The target was a bacterial Activator of Hsp90 ATPase homologue 1/2-like C-terminal domain-containing protein.

Target sequence: MSVSSVLPSGDQATVSVTVTVEPAVAFEVFTQETDLWWRRGLRYRLAGRRPGSLCFEPSVGGRLFESFETPSGTHVHEAGRVTVWQPPSRLVFTWRNANFSAEDDTEVEVLFEPTTSGTRVTVQHRGWSALRPGHPARHGLDGAEFSRMIGLWWGELMTGLRERIETRGAD

Starting nanobody, numbered sequentially: QVQLQESGGGLVQPGGSLRLSCAASGSISSINKMGWYRQPPGKQREWVATILNNGLTFYADSVKGRFAISRDNAKNTVYLQMNDLKPEDTAVYYCNAIGRRVSSWGQGTQVTVSS

Structure prediction before any mutation:
Amino acid sequence: MSVSSVLPSGDQATVSVTVTVEPAVAFEVFTQETDLWWRRGLRYRLAGRRPGSLCFEPSVGGRLFESFETPSGTHVHEAGRVTVWQPPSRLVFTWRNANFSAEDDTEVEVLFEPTTSGTRVTVQHRGWSALRPGHPARHGLDGAEFSRMIGLWWGELMTGLRERIETRGAD
Amino acid sequence: QVQLQESGGGLVQPGGSLRLSCAASGSISSINKMGWYRQPPGKQREWVATILNNGLTFYADSVKGRFAISRDNAKNTVYLQMNDLKPEDTAVYYCNAIGRRVSSWGQGTQVTVSS
Repeated sequence: MSVSSVLPSGDQATVSVTVTVEPAVAFEVFTQETDLWWRRGLRYRLAGRRPGSLCFEPSVGGRLFESFETPSGTHVHEAGRVTVWQPPSRLVFTWRNANFSAEDDTEVEVLFEPTTSGTRVTVQHRGWSALRPGHPARHGLDGAEFSRMIGLWWGELMTGLRERIETRGAD
Repeated sequence: QVQLQESGGGLVQPGGSLRLSCAASGSISSINKMGWYRQPPGKQREWVATILNNGLTFYADSVKGRFAISRDNAKNTVYLQMNDLKPEDTAVYYCNAIGRRVSSWGQGTQVTVSS
């Protein structure tokens, strides 16, 4: 019997935004324009505020990766891999923090569902409970606090997505 | 606005080579990346290759080692050198440019690999 039904899950966070474009466009912005809406700074990118790029390779088995220049040349960090590529409605990719060991992994599922005036984009980031409670990626937070932190983190990113979509056709 | 003009498609035998070109004009200073996609007969459009402003390139697994994307900044042109072509490379090839104020596609150029 799992005790997770008594405590708030530390396994996942779910965040949604509504955008004013159809699902195919929302999918395109999420996956092809990632660098333009994914926030900068050390909370969101290894490069921090340095010039760099964050990109999806838009296919099953493709990477989500970050690249930036260092004194020793271009550094490339794989943050994840695409496991489902179903435009316009569904994207799934793995997510690994820099401090994950080889057996650690989490999963991000993104759904793009039509609404009367656009698309609801929903991110579910799951699999965190497979990391040990003392894992550095858990930041010493209990399940409820951890899920809330991840939700706030995605909330800021999804606000960026919405803002990108709102300004994308401004000209 | 960014306008993209593709060229270089054609008919080629298996094992042959083609070089596709994509000339960009307009508000080109706002482009962050350019790439090639292709749509095989009866299939969805699929990604082929990307080049970033810093020169980093990356490729779909099906074309690695055979295709090379490059950029001539003086001409604002991106190329796709396609070597060792196979029948499964038959498709309409599209150029794409993405940037702050840009999401543009070319009209496509047909590549046919047939014996």

All structures and binding changes described here were computed predictions, not experimental observations.

The first mutant combined G99R and R101N in the binder's CDR3. Gly99 had hydrogen-bonded through its backbone to target Arg164, while Arg101 had only grazed target Asp171. Relative to the running best, the starting design, the pair made the predicted interaction far weaker. No reliable binding pose emerged. A bulky, positive arginine may have been unwelcome near target Arg164, but neither edit was tested alone.

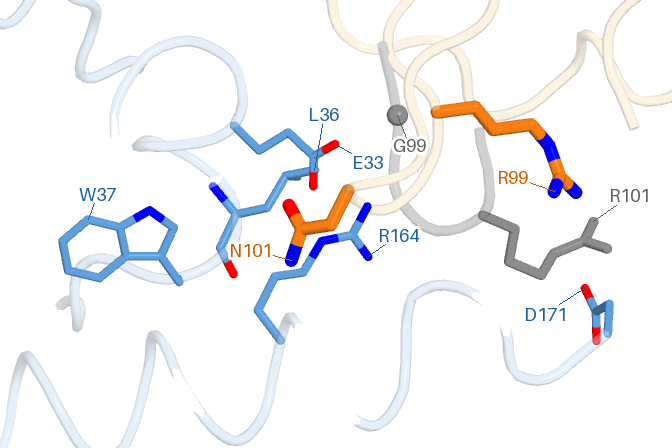
G99R and R101N are laid onto the earlier design's pose, with old side chains gray, new ones orange and target residues, including Arg164 and Asp171, blue. Each close-up shows one of several predicted models, with close polar atoms joined by dashes; the text follows the consensus of the predictions, so the two can differ.

K33Y replaced a CDR1 lysine that had hydrogen-bonded to the backbone of target Gln32. The edit was predicted to be highly detrimental to binding relative to the running best. The mutant could not be placed with confidence. A rigid ring probably could not reproduce the bond made by lysine's flexible, amine-tipped chain.

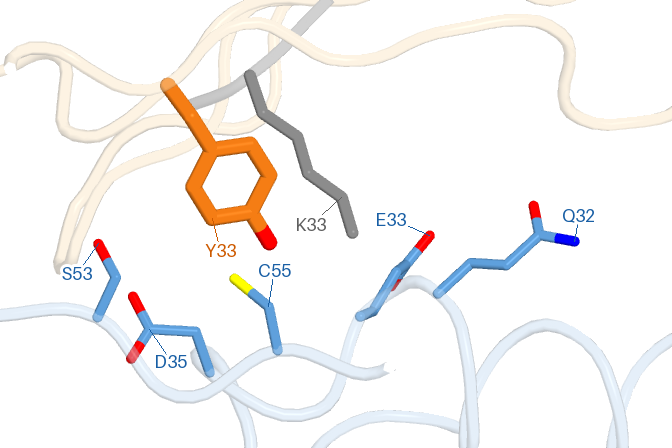
K33Y is shown with target Gln32, Glu33 and Asp35.

K33T exchanged the same lysine, the partner of target Gln32, for a small polar residue. Against the running best, it lost heavily on predicted binding. Again no dependable pose was found. Threonine was probably too short to reach the target backbone, and the two substitutions together suggested a need for lysine's reach or charge.

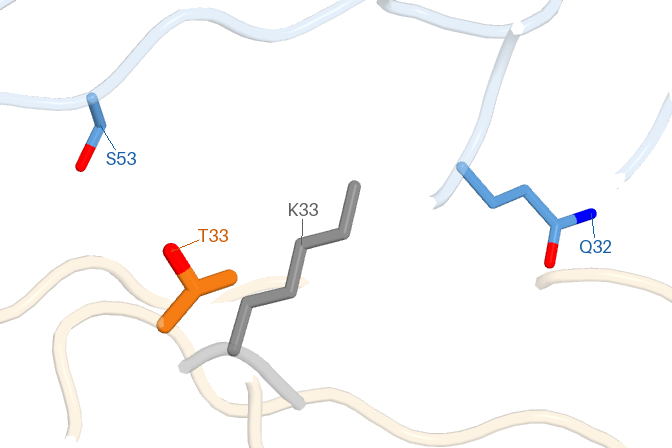
K33T is shown with target Gln32 and Ser53.

The next mutant paired L52N in CDR2 with R100E in CDR3. Leu52 had rested against target Cys55, and the backbone of Arg100 had bonded to target Arg164. The binder bearing both edits was computed to underperform the running best by a wide margin. Its placement was uncertain. Lost hydrophobic packing, the charge reversal or both could have been responsible.

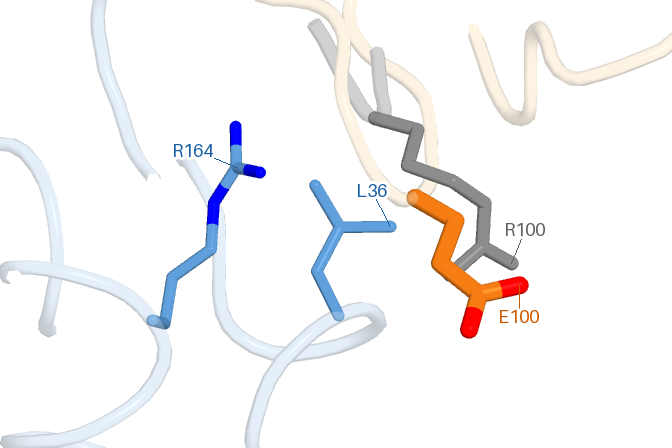
R100E appears with target Leu36 and Arg164.

N54L altered a CDR2 asparagine that had lightly brushed target Ser67. With this edit, the binder was predicted to grip the target about as well as the running best, which was retained. Leu54 found no lasting contact, suggesting that neither side chain contributed much at this edge of the interface.

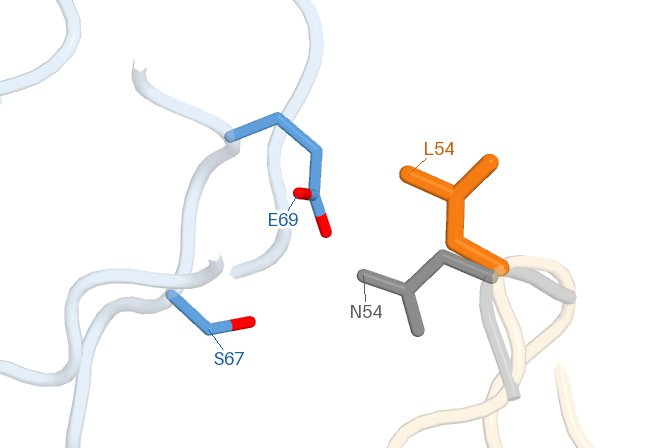
N54L appears with target Ser67 and Glu69.

S103D changed a CDR3 serine that had hydrogen-bonded to target Arg168. This mutant's modelled binding fell short of the running best. Asp103 formed a salt bridge with that arginine but also lay close to target Glu28 and Glu33. Repulsion from these acidic neighbours probably outweighed the new attraction.

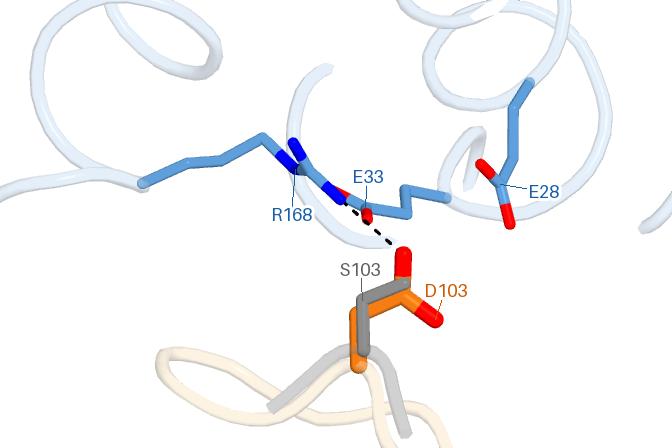
S103D is drawn with target Glu28, Glu33 and Arg168.

L52W and G99D together changed the leucine lying against target Cys55 and the glycine bonded to target Arg164. Relative to the running best, they made the computed interaction much weaker. No trustworthy pose was available to inspect. Both edits added bulk at contact positions, so crowding was plausible at either.

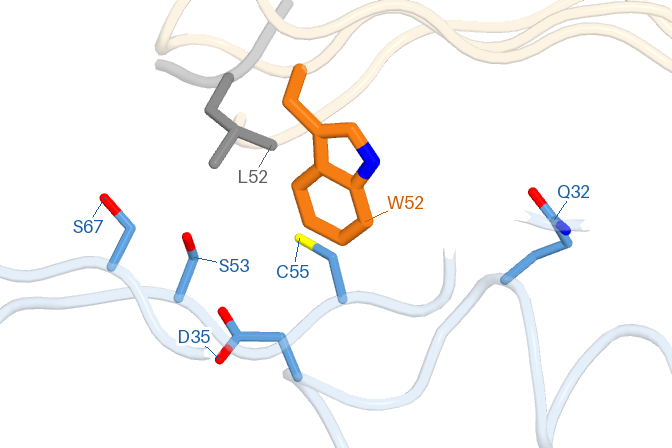
L52W is drawn with target Ser53, Cys55 and Ser67.

Another mutant joined L52P to R101N, altering the binder's contact with target Cys55 and its faint one with target Asp171. The pair was predicted to harm binding severely relative to the running best. The binding geometry was unresolved. Proline might have distorted CDR2 or lost leucine's packing, although a cost from R101N could not be excluded.

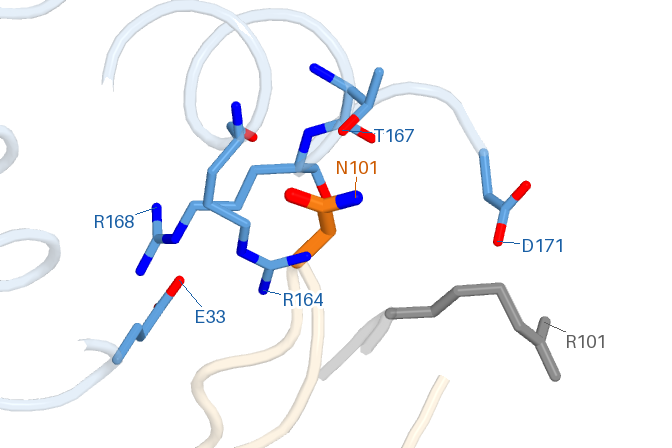
R101N is laid onto the earlier design's pose, with target Arg164, Arg168 and Asp171.

N32W in CDR1 came with R101Y in CDR3. Asn32 had only skimmed target Asp35 and Leu36, as Arg101 had target Asp171. Against the running best, the mutant roughly tied on predicted binding and was not kept. Trp32 lay against target Glu33, Asp35, Leu36, Ser53 and Cys55 and hydrogen-bonded to that serine. Binder Lys33 gained packing against target Gln32, while Tyr101 held no stable contact. The cost of covering acidic groups, or of losing the arginine, may have offset the broader contact.

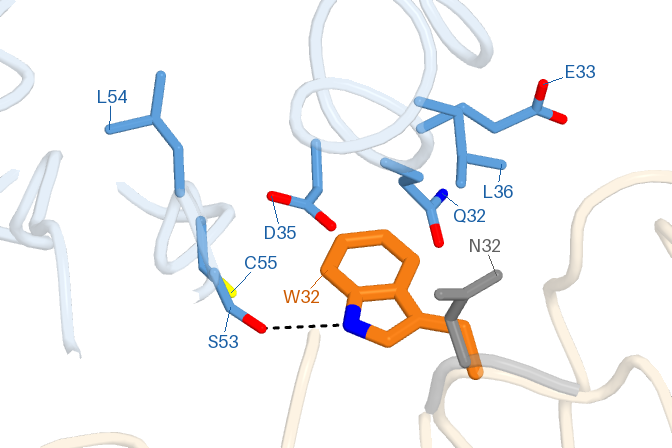
N32W is shown with target Glu33, Asp35, Leu36, Ser53 and Cys55.

V102S and S103N changed adjacent CDR3 residues. Val102 had scarcely met target Arg164, whereas Ser103 had bonded to target Arg168. The binder bearing both edits outperformed the running best in the prediction and took its place. Ser102 made no persistent contact, and Asn103 hydrogen-bonded to target Glu28. A neutral amide plausibly suited this patch of mixed charges better than aspartate had, though V102S might also have contributed.

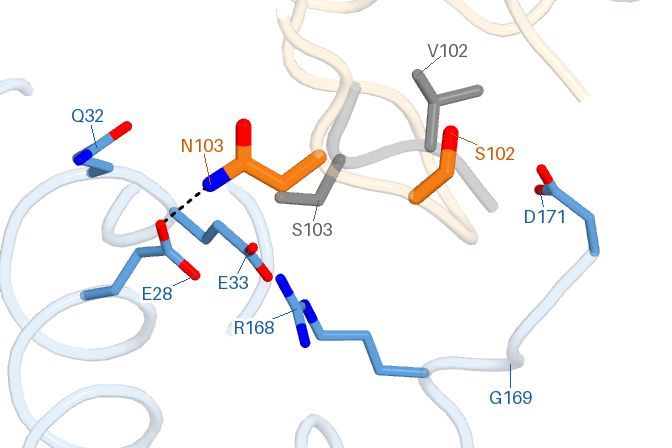
V102S and S103N are shown with target Glu28, Gln32 and Arg168.

On this new background, L52H alone replaced the leucine that had lain against target Cys55. With it, the binder was expected to grip the target far worse than the running best. No convincing pose was obtained. This mutant isolated position 52, and it agreed with the asparagine, tryptophan and proline mutants in suggesting a need for leucine's shape and nonpolar surface.

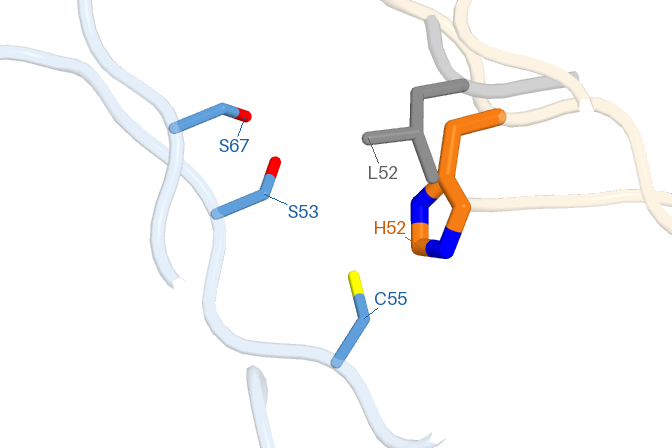
L52H appears with target Ser53, Cys55 and Ser67.

N96L and N103L replaced two CDR3 asparagines. Asn96 had made marginal contact with target Gln32, and Asn103 had bonded to target Glu28. The mutant's predicted binding fell far below the running best. Its contacts could not be assigned reliably. Leucine side chains cannot form hydrogen bonds and probably suited this polar patch poorly, but the two effects were not separated.

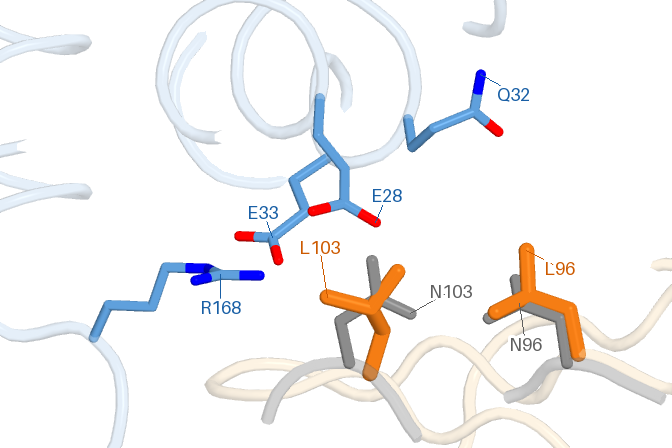
N96L and N103L appear with target Glu28, Gln32, Glu33 and Arg168.

F58T replaced a CDR2 phenylalanine whose ring had pressed against target Cys55, Glu57 and Phe65. Relative to the running best, it made the predicted interaction stronger and was carried forward. Thr58 still met target Glu57 and Phe65 and added a hydrogen bond to the glutamate, while binder Leu52 gained contact with target Phe65. The hydroxyl likely offered the carboxylate a better partner, and the smaller side chain may have let the leucine settle closer.

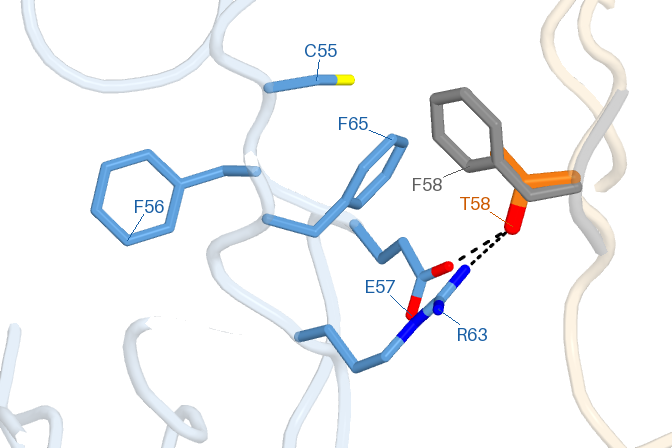
F58T is drawn with target Cys55, Glu57 and Phe65.

I98V and G99A were then made together in CDR3. Ile98 had leaned on target Glu33, and the Gly99 backbone had bonded to target Arg164. The pair was predicted to benefit binding, and this mutant became the running best. Val98 and Ala99 kept the same interactions, so the contacts did not explain the gain. Alanine may have stiffened the loop, or valine may have fitted more comfortably.

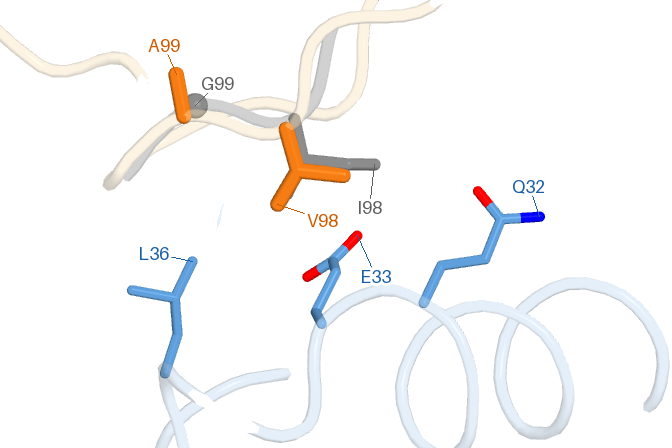
I98V and G99A are drawn with target Gln32, Glu33 and Leu36.

N54Y revisited the CDR2 asparagine, which by then made glancing contact with target Ser67, Glu69 and Thr74. Against the running best, it lost on predicted binding and was dropped. Tyr54 lay against target Pro51 and Gly52 and hydrogen-bonded to the glycine's backbone. These added contacts did not account for the loss. Since leucine had been tolerated earlier, fitting the larger ring may have strained the loop.

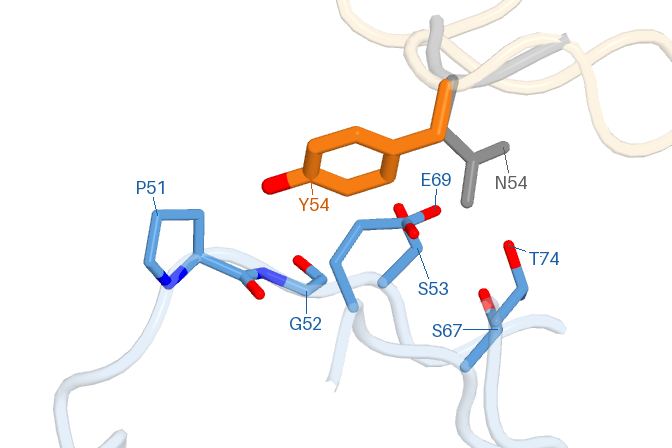
N54Y is shown with target Pro51, Gly52, Ser67, Glu69 and Thr74.

The best design overall carried F58T, I98V, G99A, V102S and S103N. It was predicted to bind far better than the starting nanobody, with a confidently modelled interface.

Final sequence: QVQLQESGGGLVQPGGSLRLSCAASGSISSINKMGWYRQPPGKQREWVATILNNGLTTYADSVKGRFAISRDNAKNTVYLQMNDLKPEDTAVYYCNAVARRSNSWGQGTQVTVSS

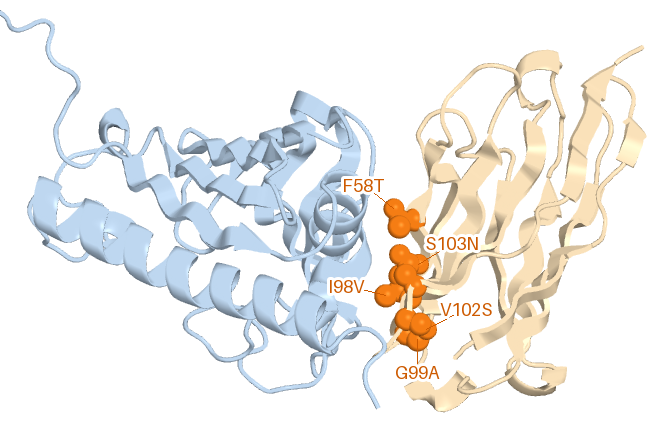
The whole final complex shows the target in pale blue, the binder in pale orange and the side chains that differ from the start as orange spheres.

In CDR2, the predictions favored leucine at position 52 and a small hydrogen-bonding side chain, threonine, at 58. In the final model both joined the unedited Leu56 against target Phe65, and Thr58 bonded to target Glu57. The framework aromatics Tyr37 and Trp47, also never varied, rested on target Pro58. In CDR1, lysine was preferred at 33 for reaching the backbone of target Gln32, while binder Asn32 bonded to target Asp35.

In CDR3, the favored combination placed compact residues at 98 and 99, with Val98 against target Glu33 and the backbones of Ala99 and Arg100 bonded to target Arg164. Binder Arg101, initially peripheral, ended with a salt bridge to target Asp171 and hydrogen bonds to the backbones of target Gly169 and Ala170. Position 103 was best served by a neutral polar side chain, and its asparagine finally bonded to target Gln32.

The predictions argued against replacing binder Lys33 or Leu52, and against an acid at 103 or tyrosine at 54. Less certainly, because those edits came in pairs, they disfavored charged residues at 99, glutamate at 100 and leucines at 96 and 103. Overall, they favored modest side chains matched to their polar neighbours over large aromatics that merely added contact.